# Reading the interface between a minibinder and a uracil-DNA glycosylase

The surface this binder covers is made of helices bearing hydrophobic and positively charged side chains, alongside loops whose backbone is open to hydrogen bonding. It belongs to a type-4 uracil-DNA glycosylase from the PVC group of bacteria.

Target sequence: MLAPAKQKPAAAKPKPAAPAYRPAPPAPDPEPSQAPGDDIVVTGKTLEEIAKQISTCTGCGLHASRNKTVPGEGNGHHPDLMFIGEGPGADEDAQGRPFVGAAGQLLTKMIGAMGYTRDQIFIANIVKCRPPGNRVPLPDEMSACTPYLLKQIELIQPKIIIALGKTAVEGLLHKPVAITRFRGTWCKYEGIDLMPTFHPAYLLRSPGKKREAWDDLQSVLAKLGKTPPQKN

Starting minibinder, 86 residues: QSWIDEGAREETMIDRLTDPIFELTEEDAVEYVEELARELTLDEIDEFIAKLQRVQVFNRGEPGDATENARAARAIAILRRGRAAR

A model of the two together, with the target as the first chain:
Amino acid sequence: MLAPAKQKPAAAKPKPAAPAYRPAPPAPDPEPSQAPGDDIVVTGKTLEEIAKQISTCTGCGLHASRNKTVPGEGNGHHPDLMFIGEGPGADEDAQGRPFVGAAGQLLTKMIGAMGYTRDQIFIANIVKCRPPGNRVPLPDEMSACTPYLLKQIELIQPKIIIALGKTAVEGLLHKPVAITRFRGTWCKYEGIDLMPTFHPAYLLRSPGKKREAWDDLQSVLAKLGKTPPQKN
Amino acid sequence: QSWIDEGAREETMIDRLTDPIFELTEEDAVEYVEELARELTLDEIDEFIAKLQRVQVFNRGEPGDATENARAARAIAILRRGRAAR
Repeated sequence: MLAPAKQKPAAAKPKPAAPAYRPAPPAPDPEPSQAPGDDIVVTGKTLEEIAKQISTCTGCGLHASRNKTVPGEGNGHHPDLMFIGEGPGADEDAQGRPFVGAAGQLLTKMIGAMGYTRDQIFIANIVKCRPPGNRVPLPDEMSACTPYLLKQIELIQPKIIIALGKTAVEGLLHKPVAITRFRGTWCKYEGIDLMPTFHPAYLLRSPGKKREAWDDLQSVLAKLGKTPPQKN
Repeated sequence: QSWIDEGAREETMIDRLTDPIFELTEEDAVEYVEELARELTLDEIDEFIAKLQRVQVFNRGEPGDATENARAARAIAILRRGRAAR
């Protein structure tokens, strides 16, 4: 029930009959996991070895429907930024690369507006395989796959993590969130500063949210002691 | 900042009312939409349905699309039933 009043002039529109927005419910007790004893053991000791392990992984049911795995890509040596999203869509599944479809092209523009190129930062997802039909990954699929991401973060040691969307936040922080209220609030993941913001796929559907996402990215730059480049 | 302006429109009150459908649990989202169907005007219900239909058309090939399309379809059905009851 607490949507910040981010828009000054409202569009010319009748008043809503009821502002019945409710915040995310309190976090429930965790549901019992169905993944005991079949957790992925990450044996790779470098990012390249982990990507190779991911490429043949059968550790959750998503392997049955994927075309290619999407381990992630970018600067793996202490980059300023690591972007973490939900999982591969259709274009990512076909190419084996993260964020290359329409949402990924928007993310690339966002990265450029911050003054970075994709090869200066790292991009990854909670799950490495496309869920069938582009559904949200199930909790047991995320639980099974996150050991890869956790090891990647340990090796990469980014200065800041940018969590793209509700699923990425929930996968890293293990709590349900209302992303429209939670975005823009600094968090920590294992001592690393984390900024939650909207997923670019959501921004394609809801372009009015782009300004809030840009506010979040500017907060990230400010924490790094930077300002956006004026032309890009 | 050109990506910000691409496709941008000022966010309306109906846009803000749409957010909880995708943020709440499925059960809470249903209850929320049922309450809106009782409290919005008929014109507002029609505008809300049109907004949700645009979500379904726009969502193709991106992560999470099927889950969000199902949420939108369920909300539309609830709004239509509530509209018809009035």

Every structure and outcome here comes from computational prediction, with no assay behind it. Each trial mutates the parent, meaning the best design so far, and is compared with it. Mutations always refer to the binder.

## The first helix and the region around the binder's 61–64 loop

Trial 1 makes R16F in the first helix, where the arginine has no consistent contact with the target. The prediction is a worse binder. The variant cannot be placed reliably, and the contacts do not explain why.

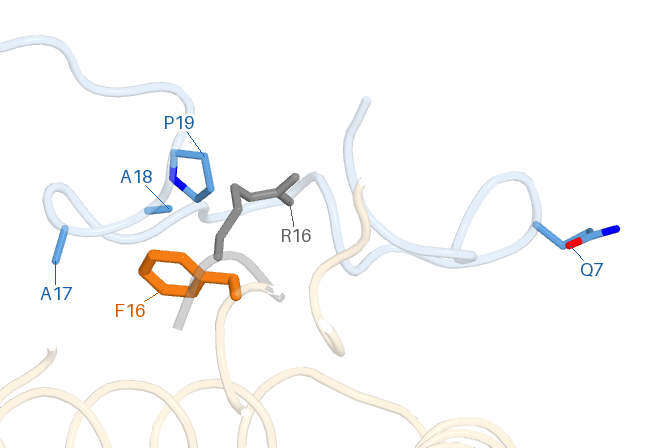
R16F near target Q7, A17, A18 and P19, with the old side chain in gray, the new one in orange and target residues in blue. Dashes in these pictures mark polar contacts in a single prediction; a bond that most other predictions lack is treated as absent in the text.

Trial 2 makes E62N. This loop glutamate hydrogen-bonds to the backbone of target A102 and A103 and rests against A103 and A201. One would expect the variant to bind more weakly than the parent. Its position is uncertain, but asparagine, shorter and uncharged, may be a poorer partner for that backbone. The starting design remains the parent.

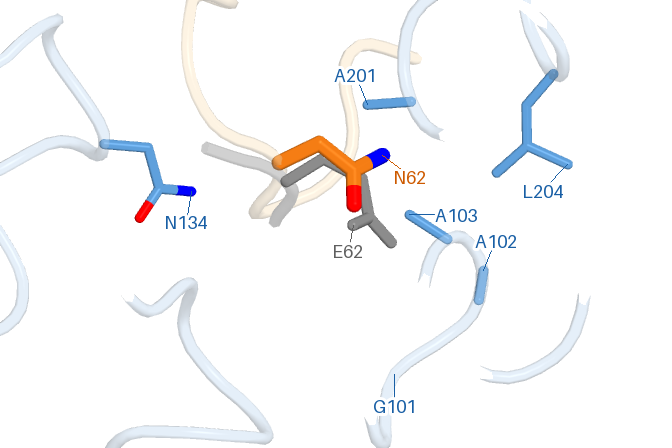
E62N with target A102, A103 and A201.

Trial 3 makes A8M+D65G. Binder A8 only grazes target P207, while D65, at the start of the binder's fourth helix, bonds backbone to backbone with target N134. The pair pushes predicted binding upward and is carried forward.

M8 and G65 keep those same contacts, but the binder shifts. Its D19 now leans on target Y202, and its A66 gains a backbone bond to target N134. Binder E11 stops packing against target K209, and binder E62 lets go of target A102 and A103. Glycine may help the backbone settle beside N134, though neither mutation is tested alone.

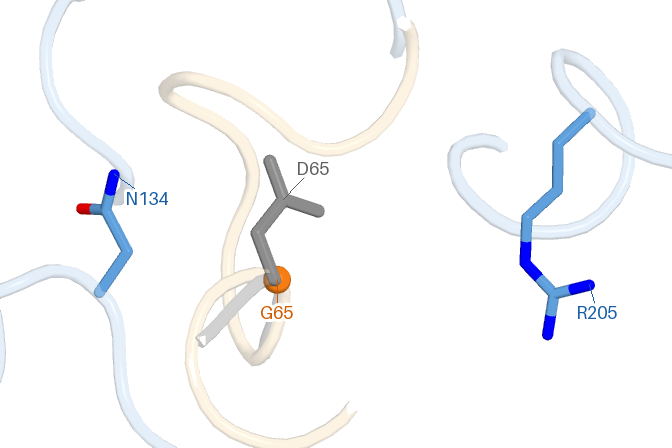
D65G with target N134 and R205.

Trial 4 makes E62W+E68W. In this parent, E62 rests on target A201 and E68 forms a salt bridge with target R205. The variant's affinity is estimated to be far below the parent's. No dependable pose emerges. Added bulk and lost negative charge are both plausible causes.

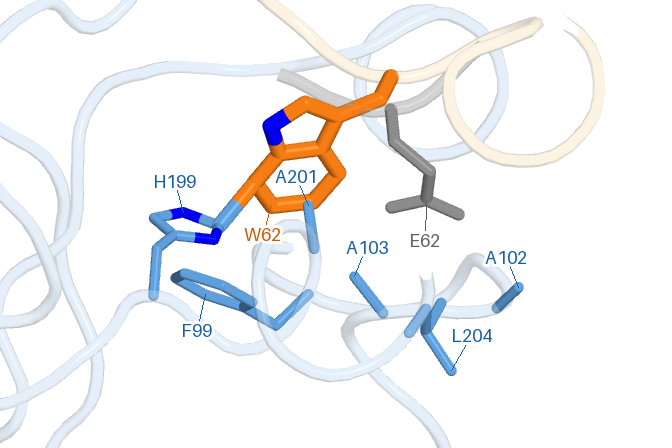
E62W with target A102, A103, H199 and A201.

## The binder's N-terminus

Trial 5 makes W3L+I4E. Binder W3 lies against target L106, K109, M110, K210 and W214, and its backbone bonds to K210. Binder I4 touches target R211 and W214. The result is a loss of predicted affinity.

In a shifted pose, L3 reaches only target M110 and W214, while E4 makes a salt bridge with target R211 but leaves W214. Binder M8 and K51 pick up contacts with target K210 and R205, respectively. These additions probably fail to repay the lost hydrophobic packing.

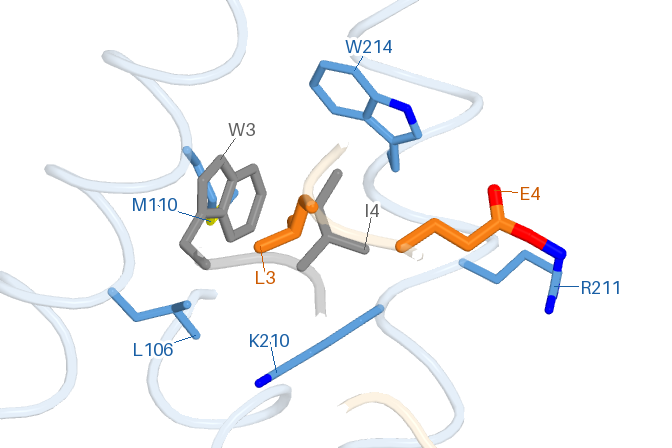
W3L+I4E with target M110, R211 and W214, the old binder overlaid on the new pose.

## The target's 133–136 loop and its surroundings

Trial 6 makes D19F+G64D. Binder D19 touches and hydrogen-bonds to target Y202, and the backbone of binder G64 bonds to target E86 and N134. The pair is predicted to make a far worse binder. There is no trustworthy structure to inspect, but phenylalanine cannot replace aspartate's hydrogen bond, and position 64 may lack room for a side chain.

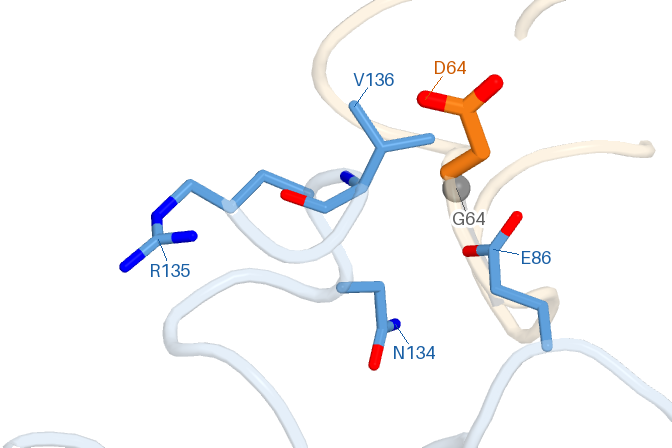
G64D overlaid on the parent's pose, with target E86 and N134.

Trial 7 makes G64K alone, changing the same glycine beside target E86 and N134. This variant would be expected to bind much more weakly than the parent. It too finds no convincing placement. Since variants carrying either charge here fare badly, glycine's small size or backbone freedom is probably what matters.

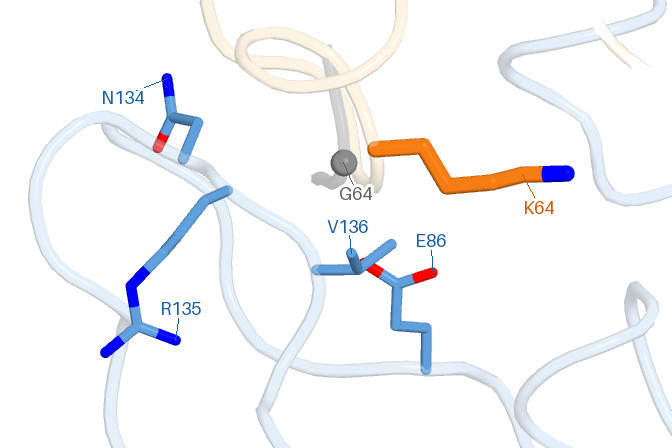
G64K overlaid on the parent's pose, with target E86, N134, R135 and V136.

Trial 8 makes T67V in the fourth helix. The threonine sits against target V136 and hydrogen-bonds to its backbone. The mutation drives predicted binding sharply downward, leaving the pose unresolved. Valine has nearly the same shape, with a methyl in place of the hydroxyl, so the comparison points to the hydrogen bond.

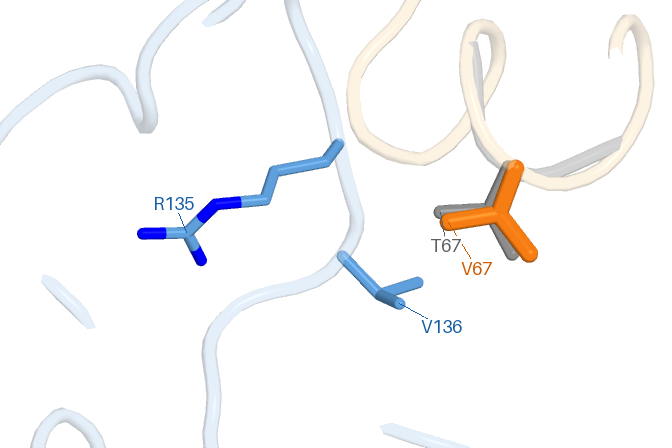
T67V overlaid on the parent's pose, with target R135 and V136.

Trial 9 makes T67E, at the same contact with target V136. Estimated affinity is much lower than the parent's, and no clear binding mode appears. Polarity alone seems insufficient: glutamate is longer than threonine and, when charged, cannot donate a hydrogen bond.

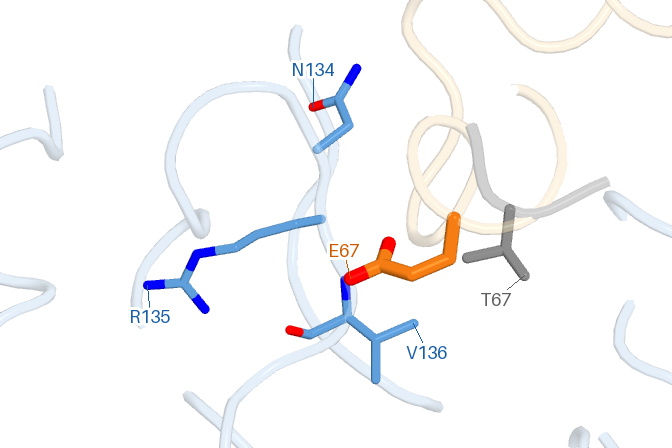
T67E with target N134, R135 and V136.

Trial 10 makes E6Y+P63L. Binder E6 forms a salt bridge with target K109 and a backbone hydrogen bond to target K210. Binder P63 lies along target G87, P88 and G89. The variant shows a large loss in predicted affinity. With its placement in doubt, the cause could be the missing charge pair, a loop no longer stiffened by proline, or both.

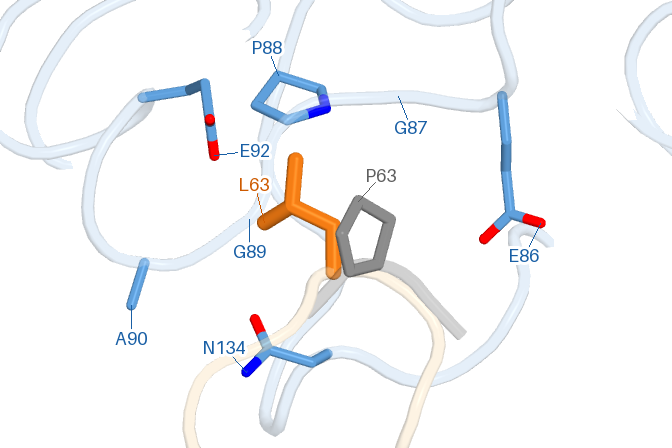
P63L overlaid on the parent's pose, with target G87, P88 and G89.

## The target's helical face

Trial 11 makes W3Y, changing only the tryptophan that spans target L106, K109, M110, K210 and W214. The model gives a worse binder.

Y3 touches target L106, M110 and A113 but loses K109, K210 and W214. Elsewhere, binder M8 meets target R211 and binder K51 bonds to the backbone of target R205. Like leucine, tyrosine covers only part of the patch, suggesting that the breadth of tryptophan's double ring matters.

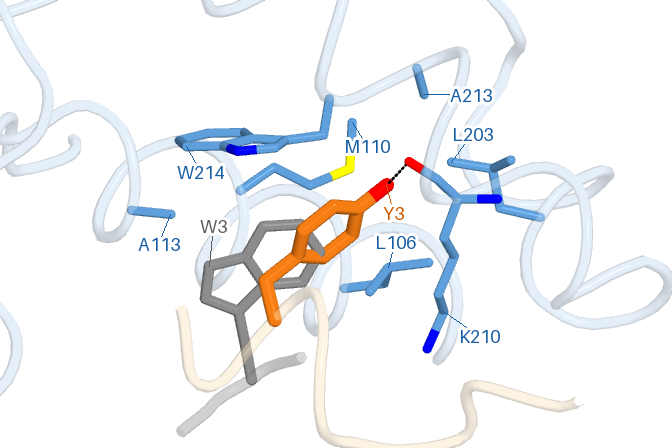
W3Y with target L106, M110, A113, K210 and W214.

Trial 12 makes F22L+E68D. Both original residues meet target R205, F22 through packing and E68 through a salt bridge. Together the mutations send predicted binding steeply down, and the complex cannot be modelled with confidence. Both look conservative, yet leucine lacks a flat ring to lay against arginine and aspartate has less reach than glutamate. Either could be responsible.

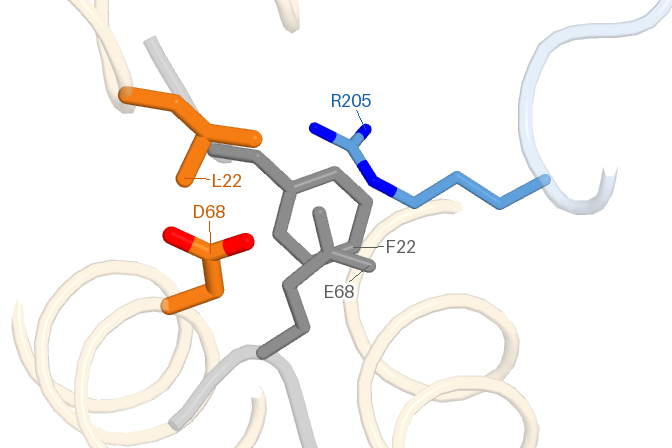
F22L+E68D with target R205.

## Around the start of the binder's fourth helix

Trial 13 makes T67A, replacing the threonine that bonds to target V136. Affinity is estimated to fall far short of the parent's, again without a reliable pose. Alanine generally suits helices, but like valine and glutamate it lacks threonine's small hydroxyl-bearing side chain, the likely common thread.

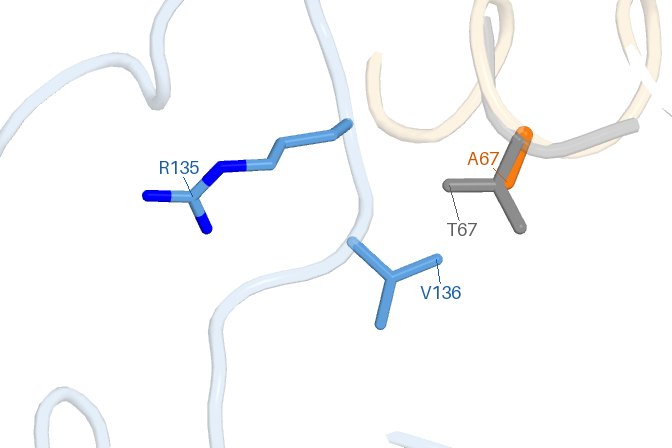
T67A with target R135 and V136.

Trial 14 makes E6M+G64T. Binder E6 engages target K109 and K210, and binder G64 engages target E86 and N134. A large loss of predicted affinity follows, with no well-defined complex. This fits a need for glycine at 64, although removing the charge at 6 may contribute.

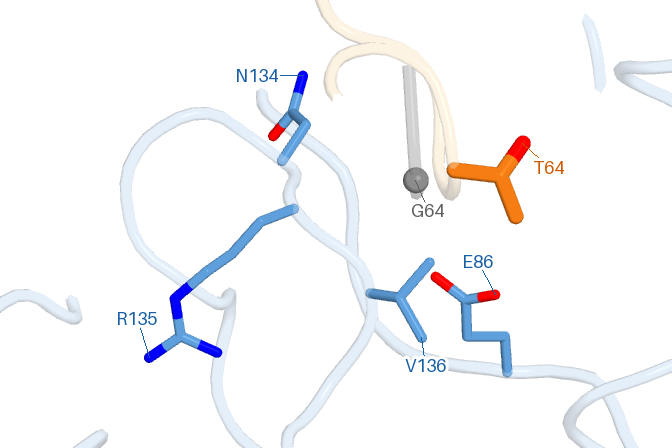
G64T with target E86 and N134.

Trial 15 makes A66G. The alanine's backbone bonds to that of target N134. The result is a large gain in predicted affinity, and this variant becomes the parent.

G66 keeps the bond, while binder E23 and P63 lose their packing with target T180 and G87, respectively. These contacts do not explain the gain. One possibility is that consecutive glycines at 64–66 let the binder follow the target loop with less strain.

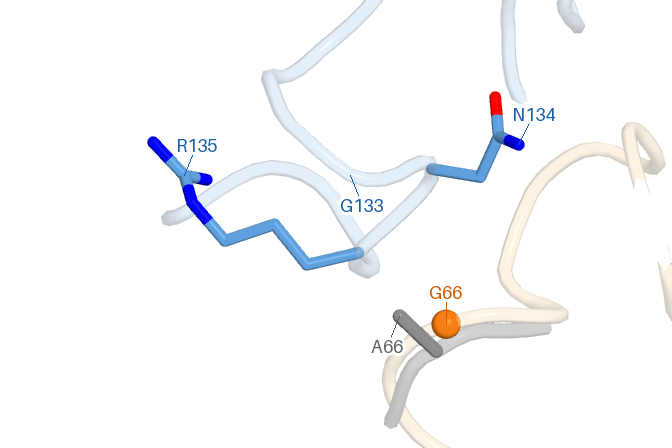
A66G with target G133, N134 and R135.

Trial 16 makes E62N in this new parent, where the glutamate once more bonds to the backbone of target A102 and A103 and touches A103 and A201. The prediction is a much worse binder.

The pose moves, N62 retains only target A201, and binder M8 meets target G208. Together with trial 2, this suggests that holding that backbone takes glutamate's length, its charge, or both.

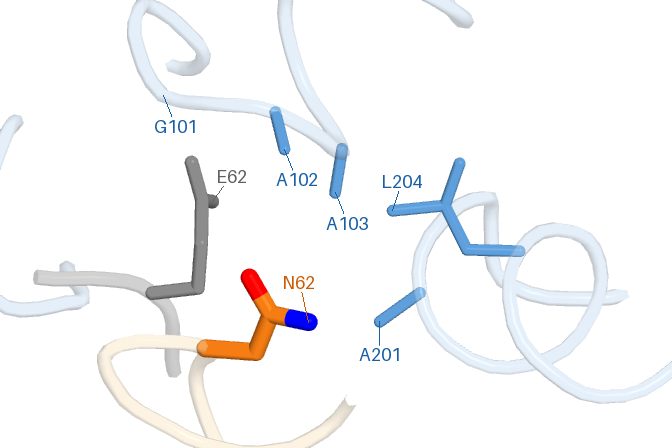
E62N with target G101, A102, A103 and A201.

## The tip of the binder's N-terminus

Trial 17 makes Q1M, at a residue with no persistent target contact in the parent. One would expect this variant to bind about as tightly as the parent. The pose shifts and binder M8 touches target G208, but M1 finds no steady partner either, which probably explains the indifference. The parent is kept.

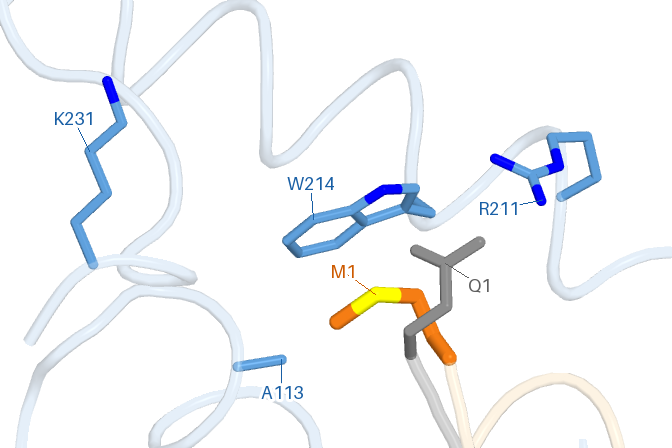
Q1M with target A113, R211, W214 and K231.

## The interface as a whole

The best design in the series is A8M+D65G+A66G, predicted to bind far better than the start.

Its sequence: QSWIDEGMREETMIDRLTDPIFELTEEDAVEYVEELARELTLDEIDEFIAKLQRVQVFNRGEPGGGTENARAARAIAILRRGRAAR

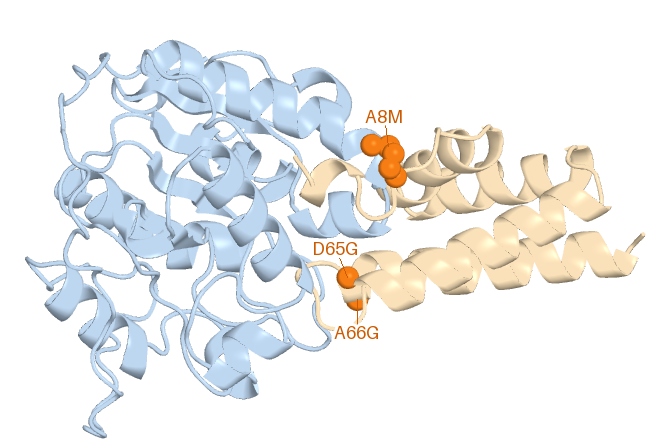
The final complex, with the target in pale blue, the binder in pale orange and side chains that differ from the start as orange spheres.

Against the target's loops, the predictions favor close backbone contact: glycines at binder positions 64–66 beside target N134, followed by T67, whose hydroxyl reaches the backbone of target V136. Single mutations support G64, G66 and T67, whereas G65 is tested only with M8. Binder position 62 does best as glutamate, bonding to the backbone of target A102 and A103.

On the helical face, they favor tryptophan at binder position 3, spanning target L106, M110 and W214. Paired mutations give less direct support for hydrophobic I4, acidic E6 opposite target K109, and aromatic F22 with acidic D19 and E68 around target Y202 and R205.

The predictions argue against any side chain at binder position 64, losing the hydroxyl at 67, shrinking W3, or swapping E62 for a shorter neutral residue. More tentatively, they also discourage replacing binder P63 or trading the interface's acidic residues for bulky hydrophobic ones.